The binder covers a helical stretch near the C-terminus of its target, a DUF3006 domain-containing protein from Selenomonadales. This surface runs from a patch of small alanines to larger hydrophobic side chains, with charged residues alongside.

Target sequence: MKVRAVIDRFEGSKAVLLVGEDETQVSWPCCSLPGEAAEGDILQITLQVDQQATSAARLEAENLLKEIVKRNQES

Starting design, an 87-residue minibinder: NMNEIVDIHLVILVYRFLAELFAEYLGMELLEFRYDSEEAIIYVRVRDKDKILRVEIDLRGGPVTRADLERHAENLVNALIAFKRAN

Folding the sequences together gives this model.
Amino acid sequence: MKVRAVIDRFEGSKAVLLVGEDETQVSWPCCSLPGEAAEGDILQITLQVDQQATSAARLEAENLLKEIVKRNQES
Amino acid sequence: NMNEIVDIHLVILVYRFLAELFAEYLGMELLEFRYDSEEAIIYVRVRDKDKILRVEIDLRGGPVTRADLERHAENLVNALIAFKRAN
């Protein structure tokens, strides 16, 4: 999914972005912007669900549950 | 490796799934799972019948290791089990 945003202004370590057609105001960390980004620039933000990381976390939680249930059955 | 640092976003997601799965396993309803990044605390609320348990997972004290991840997971699960048994 792609979303356009405008860098409205910088405020210390944060940038104020105007996101999407509604120009929703969002406070965004400057360290998470391209180094060349300046006030008035237009950003193209690409969003994608990280399915691998999400699945890995679920699997880890399932494994922990199985271990704890097994331990309770053995005691 | 038990000393390996685990990415904080992965840690939070693991605990969310663990809370969801284990509350379901015990027949309880997960009412809230919320990470407060300023406090470095995860707040969990579950309901069993007419009673509510609140659990805090305290992540203060630096990067979360694999050992920390497992310790907090065990503490959460033990709190839920104790709550179910008392109710």
């Amino acid at each position: 999914m792609k979303v356009r945003a405008v860098i409205d202004r910088f405020e210390g370590s944060k940038a104020v972005l105007l996101v999407g057609e509604d120009e929703t105001q969002v406070s965004w960390p400057c360290c998470s912007l391209p180094g060349e980004a300046a006030e008035g620039d237009i950003l193209q933000i690409t969003l994608q669900v990280d399915q691998q990381a999400t699945s890995a976390a679920r699997l880890e939680a399932e494994n922990l549950l199985k271990e704890i249930v097994k331990r309770n059955q053995e005691s | 490796n038990m000393n390996e640092i685990v990415d904080i976003h992965l840690v939070i997601l693991v605990y969310r799934f663990l809370a969801e799965l284990f509350a379901e396993y015990l027949g309880m309803e997960l009412l809230e799972f919320r990470y407060d990044s300023e406090e470095a605390i995860i707040y969990v609320r579950v309901r069993d019948k007419d009673k509510i348990l609140r659990v805090e997972i305290d992540l203060r004290g630096g990067p979360v290791t694999r050992a920390d991840l497992e310790r907090h997971a065990e503490n959460l699960v033990n709190a839920l089990i104790a709550f179910k048994r008392a109710n």

The binder's first helix lies along the target from T54 to L65. Its second helix rests against target L64 and I68 and forms salt bridges with E60 and R71. Every structure and every effect on binding described here comes from computation rather than experiment. All mutations are in the binder.

## Candidate 1: L13Q

How would you rate L13Q: helpful, harmful or neutral?

Prediction: Neutral. In the first helix, leucine rests against target T54 and A57, whereas glutamine only grazes A57. The leucine's packing appears dispensable, but the starting design stays.

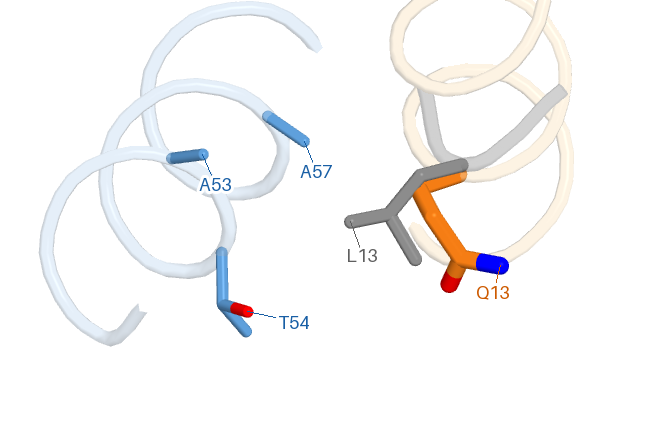
L13Q beside target A53, T54 and A57, with the old side chain gray, the new one orange and target residues blue. Dashes in these pictures mark polar contacts in a single prediction; the description keeps to bonds found in a majority of the models.

## Candidate 2: V14W

Does V14W leave the target bound more firmly than the best design so far does?

Prediction: No, less firmly. This first-helix valine fits against target A57, E60 and A61. With tryptophan no reliable arrangement emerges, perhaps because its large rings need more room.

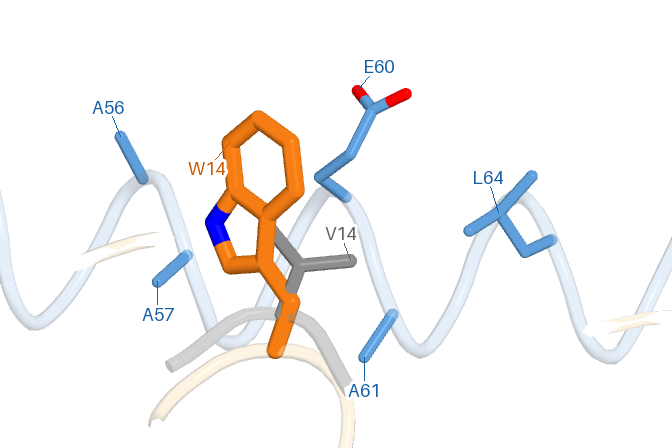
V14W beside target A56, A57, E60, A61 and L64.

## Candidate 3: A73Y

What does A73Y do to binding?

Prediction: It weakens binding. The alanine, in the second helix, lightly brushes target L64 and I68. Tyrosine cannot be placed with confidence, so that light contact may not mean there is space for a ring.

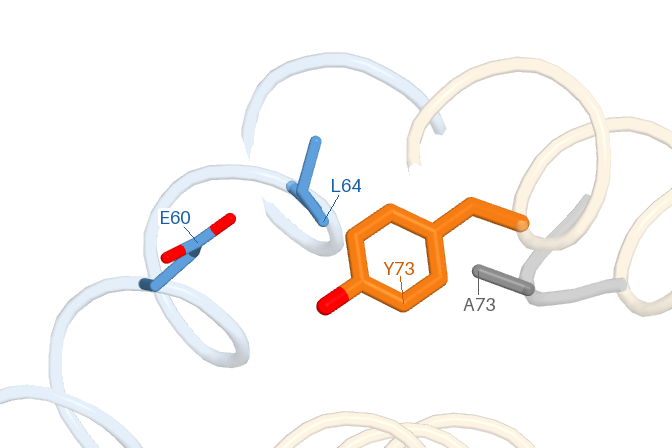
A73Y beside target E60 and L64.

## Candidate 4: L13K

Should L13K go into affinity maturation?

Prediction: No; it seems to undermine binding. Leucine lies against target T54 and A57, while lysine's contacts are uncertain. Since uncharged glutamine is tolerated, lysine's charge or length is a likelier cause than lost packing.

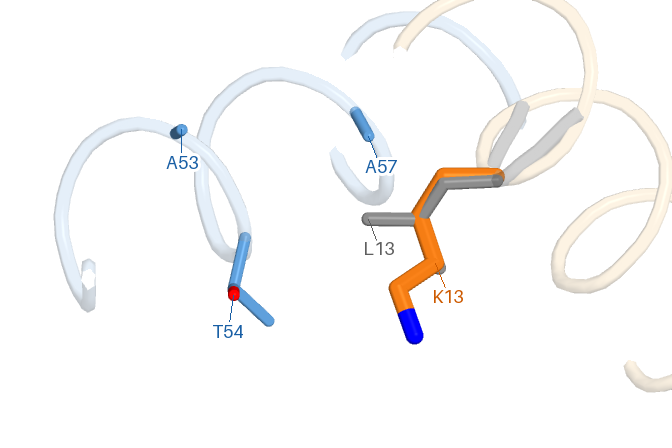
L13K beside target A53, T54 and A57.

## Candidate 5: E70D

How does binding shift, if at all, with E70D?

Prediction: It shifts downward. This second-helix glutamate leans on target L64. Aspartate keeps the charge but is one carbon shorter, so reach may matter, though there is no dependable structure to confirm it.

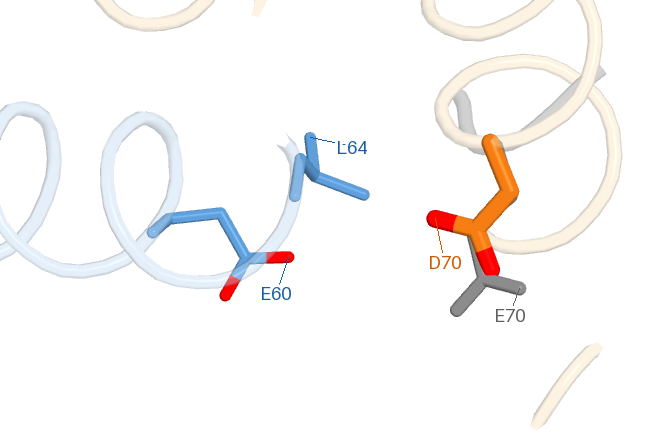
E70D beside target E60 and L64.

## Candidate 6: A73L

Is the effect of A73L on affinity positive, negative or null?

Prediction: Negative. Alanine just reaches target L64 and I68, and the leucine variant has no clear bound arrangement. With both leucine and tyrosine faring worse, this position probably needs a small side chain.

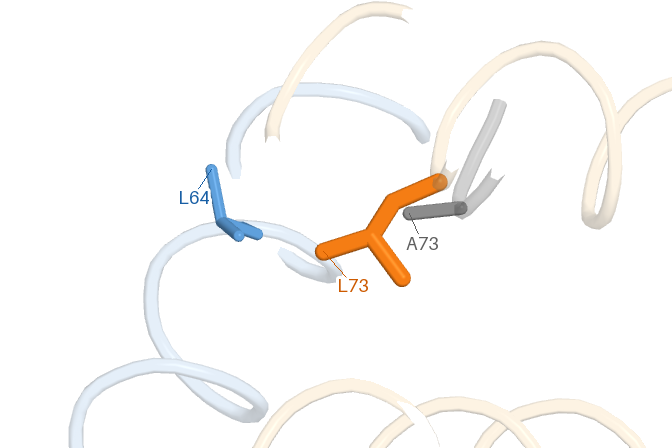
A73L beside target L64.

## Candidate 7: Y25F

Does Y25F help, hurt or make no difference?

Prediction: It makes little difference. The first-helix tyrosine skims target V69, and phenylalanine, which lacks the hydroxyl, makes no consistent contact. That touch seems to contribute little. The starting design remains the best so far.

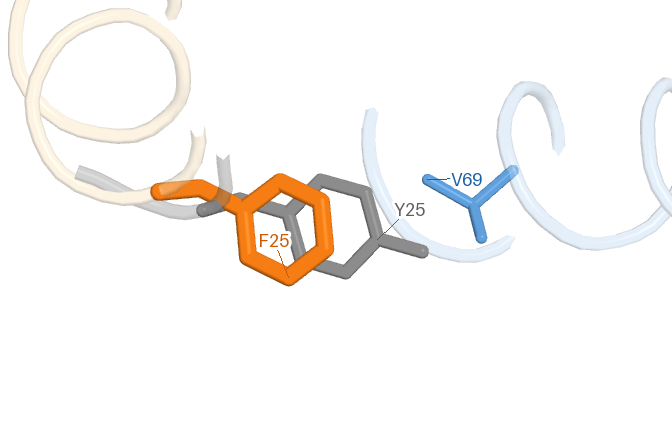
Y25F beside target V69.

## Candidate 8: L10Y

With L10Y, is the target held more firmly than by the best design so far?

Prediction: Yes, more firmly. From the first helix, leucine packs only against target A57. Tyrosine spreads over A56, A57 and E60, hydrogen bonding to E60 and the backbone of A56. These additions plausibly outweigh the contact that binder F17 loses with target T54. L10Y is carried forward.

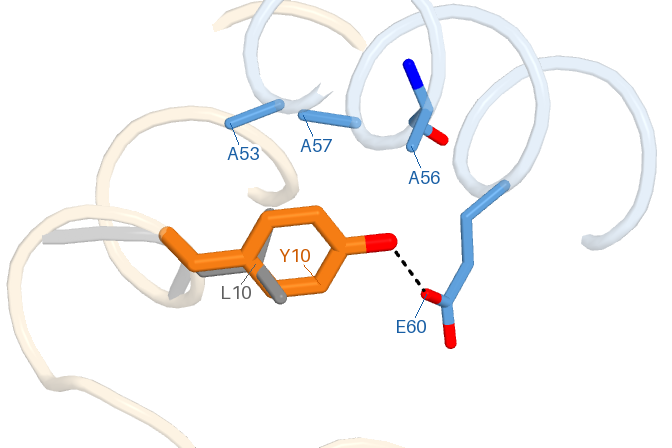
L10Y beside target A53, A56, A57 and E60.

## Candidate 9: V14W

What does V14W do to binding now that the binder carries Y10?

Prediction: It weakens binding greatly. Valine's fit against target A57, E60 and A61 again gives way to an uncertain arrangement. Crowding remains the likely explanation, possibly aggravated because binder Y10 also lies against A57 and E60.

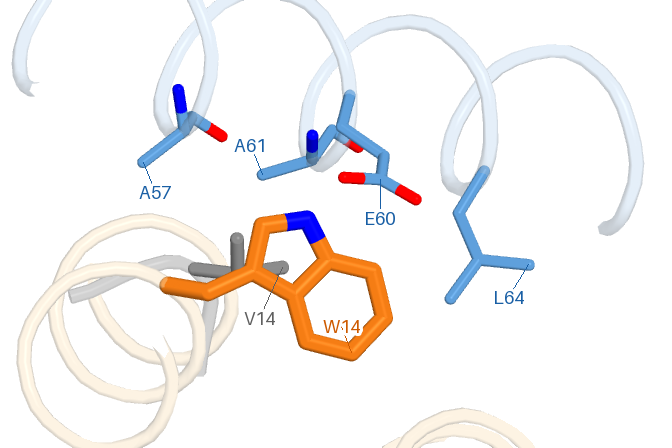
V14W beside target A57, E60, A61 and L64.

## Candidate 10: F22A

Does F22A belong in an affinity-maturation round?

Prediction: Yes; it seems to boost binding. The first-helix phenylalanine presses on target L65, which alanine hardly reaches. However, the binder's second helix gains contacts: E74 with target I68, V77 with target L65, and a hydrogen bond from N78 to target N72. Removing the ring may let that helix settle closer. F22A is kept alongside L10Y.

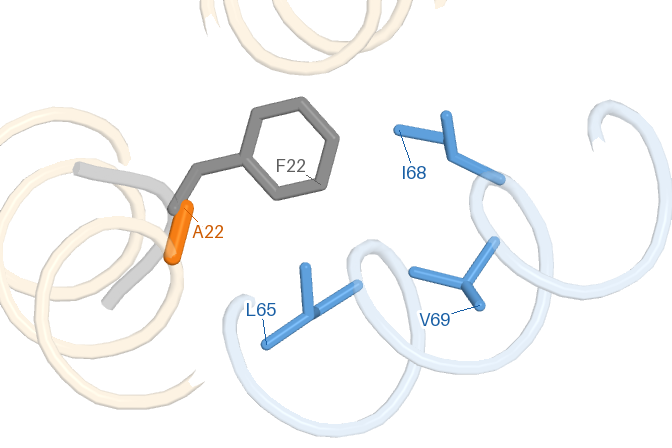
F22A beside target L65, I68 and V69.

## Candidate 11: V77I

Would you rate V77I as helpful, harmful or neutral?

Prediction: Neutral. At this second-helix position, valine and isoleucine both nestle against target L65 and I68. The extra carbon finds no new partner, and valine stays.

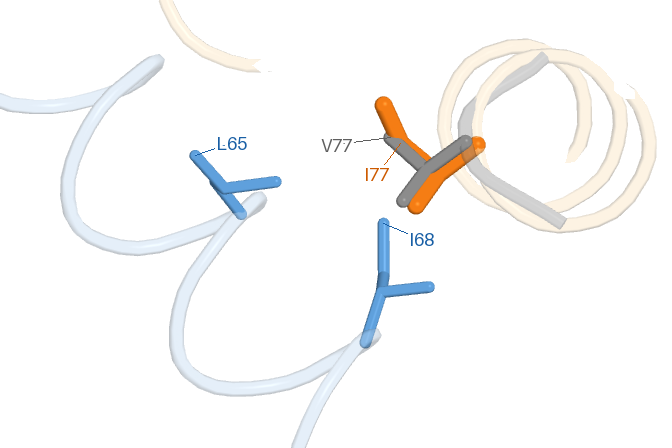
V77I beside target L65 and I68.

## Candidate 12: L13A

Does L13A give a firmer hold on the target than the best design so far has?

Prediction: Yes, much firmer. Leucine's packing against target T54 and A57 shrinks to a faint touch on A57, so the contacts do not explain the gain. Alanine favors helices and may relieve crowding. Glutamine makes a similar touch without benefit, although in the starting design. L13A is carried forward with L10Y and F22A.

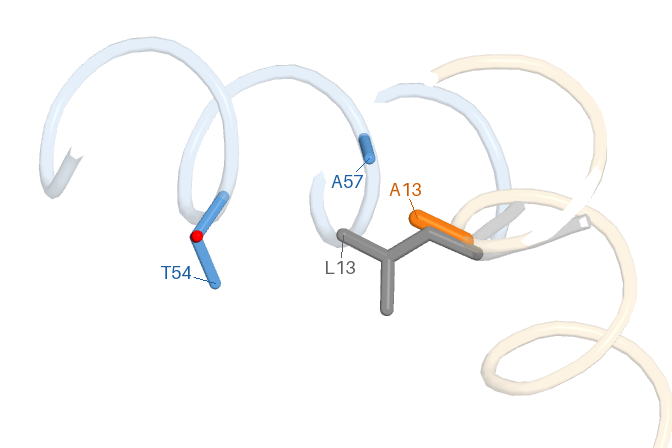
L13A beside target T54 and A57.

## Candidate 13: V14L

What happens to binding with V14L?

Prediction: Nothing notable; binding holds steady. Leucine keeps valine's contact with target E60 but trades A57 and A61 for L64, while binder A73 loses its packing against L64. The exchange looks roughly even, and valine stays.

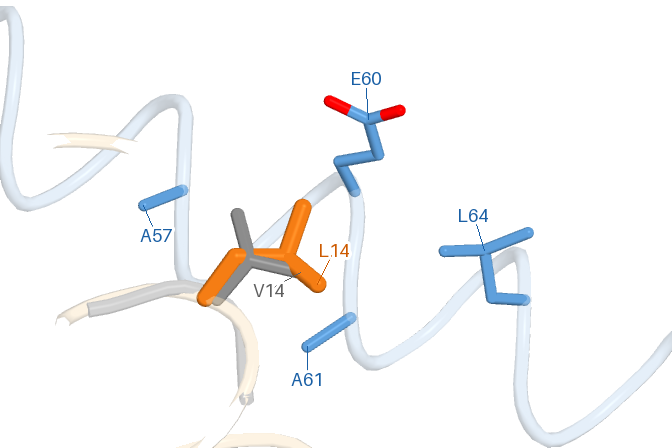
V14L beside target A57, E60, A61 and L64.

## Candidate 14: Y10H

Should Y10H be included in affinity maturation?

Prediction: Optional; binding seems unaffected. Histidine gives up tyrosine's contacts with target A56 and its packing against E60, but still meets A57 and hydrogen bonds to E60. That shared bond, which leucine cannot make, may be what matters. Tyrosine is retained.

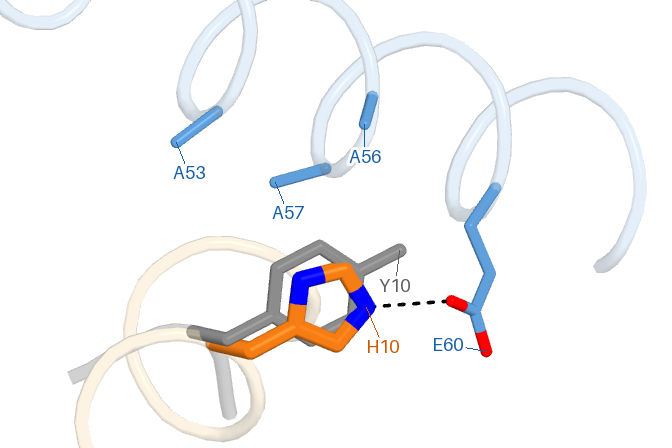
Y10H beside target A53, A56, A57 and E60.

## Candidate 15: E74H

Can you tell how binding shifts, if at all, with E74H?

Prediction: It hardly shifts. In the second helix, glutamate lies against target I68 and forms a salt bridge with R71. Histidine contacts both and hydrogen bonds to R71, apparently an adequate substitute for the charge pair. Glutamate stays.

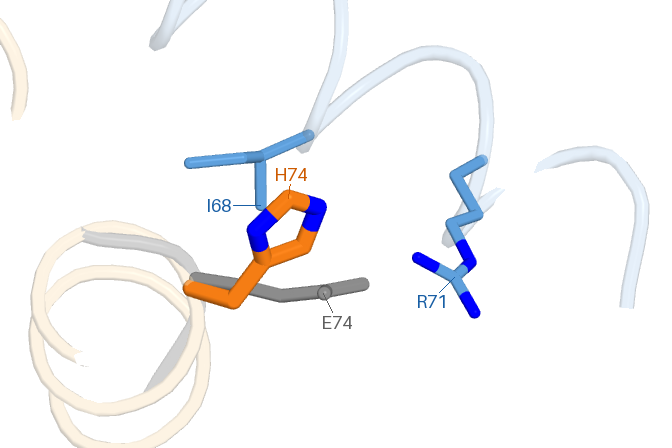
E74H beside target I68 and R71.

## Candidate 16: L18Y

Is L18Y positive, negative or null for affinity?

Prediction: Negative. The first-helix leucine sits against target A61 and L65. Tyrosine adds L64 and I68, and binder E70 gains contact with L64. Yet binder A73 and V77 lose their packing against target L64 and L65, respectively, and binder N78 loses its hydrogen bond to target N72. The ring may wedge part of the second helix away.

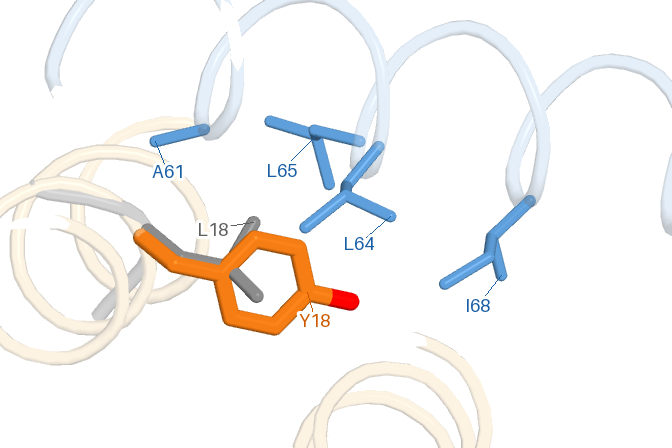
L18Y beside target A61, L64, L65 and I68.

## Candidate 17: V77E

How does V77E rate: does it help, hurt or do neither?

Prediction: It hurts. Glutamate meets target L65 and I68 as valine does, but binder L18 loses contact with target A61, and the bond from binder N78 to target N72 disappears. A charge is probably costly on this hydrophobic patch, where isoleucine is tolerated.

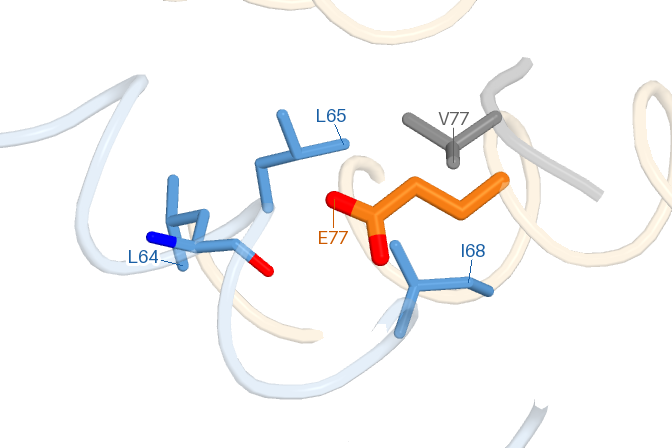
V77E beside target L64, L65 and I68.

## Candidate 18: R66Q

Is the target bound more firmly with R66Q than with the best design so far?

Prediction: No, about as firmly. The second-helix arginine's salt bridge with target E60 becomes a hydrogen bond. Binder E70 gains packing against target L64 but also comes near the like charge of E60, and these changes may offset one another. Arginine stays.

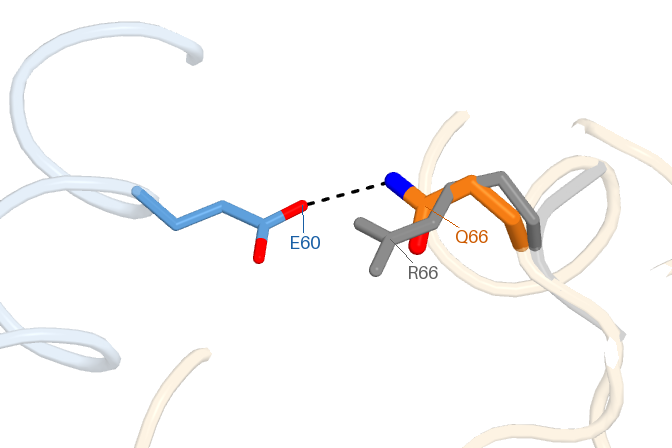
R66Q beside target E60.

## What this target wants from a binder

The best design overall carries L10Y, L13A and F22A. It is predicted to bind far better than the starting design, and its interface is modelled with confidence.

Final sequence: NMNEIVDIHYVIAVYRFLAELAAEYLGMELLEFRYDSEEAIIYVRVRDKDKILRVEIDLRGGPVTRADLERHAENLVNALIAFKRAN

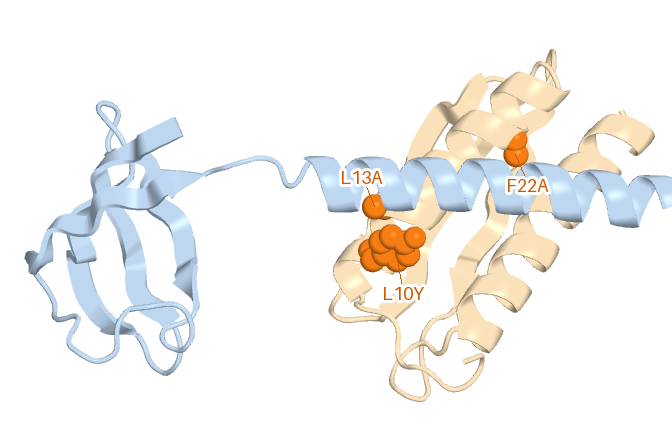
The whole final complex, with the target pale blue, the binder pale orange and the side chains that differ from the start as orange spheres.

On the binder's first helix, the predictions favor a ring at position 10 that can hydrogen bond to target E60, either tyrosine or histidine. Positions 14 and 18 suit moderate hydrophobic side chains: valine or leucine at 14, and leucine at 18 against target A61 and L65. Alanine is favored over the larger residues tried at 13 and 22. Binder F17 covers target T54, A57 and R58, and binder L21 covers A61 and E62, though neither position is varied here.

On the second helix, the predictions favor a small alanine at 73 facing target L64, glutamate over aspartate at 70, and valine or isoleucine at 77 against target L65 and I68. Positions 66 and 74 suit polar partners for target E60 and R71, with hydrogen bonds serving about as well as salt bridges. Binder N78, I81 and R85 gather around target N72, their individual contributions untested.

The changes to avoid, according to the predictions, are tryptophan at 14, tyrosine at 18, leucine or tyrosine at 73, lysine at 13 and glutamate at 77. A side chain that touches more of the target is not necessarily an improvement, and this surface appears to favor those that leave room for both binder helices to lie against it.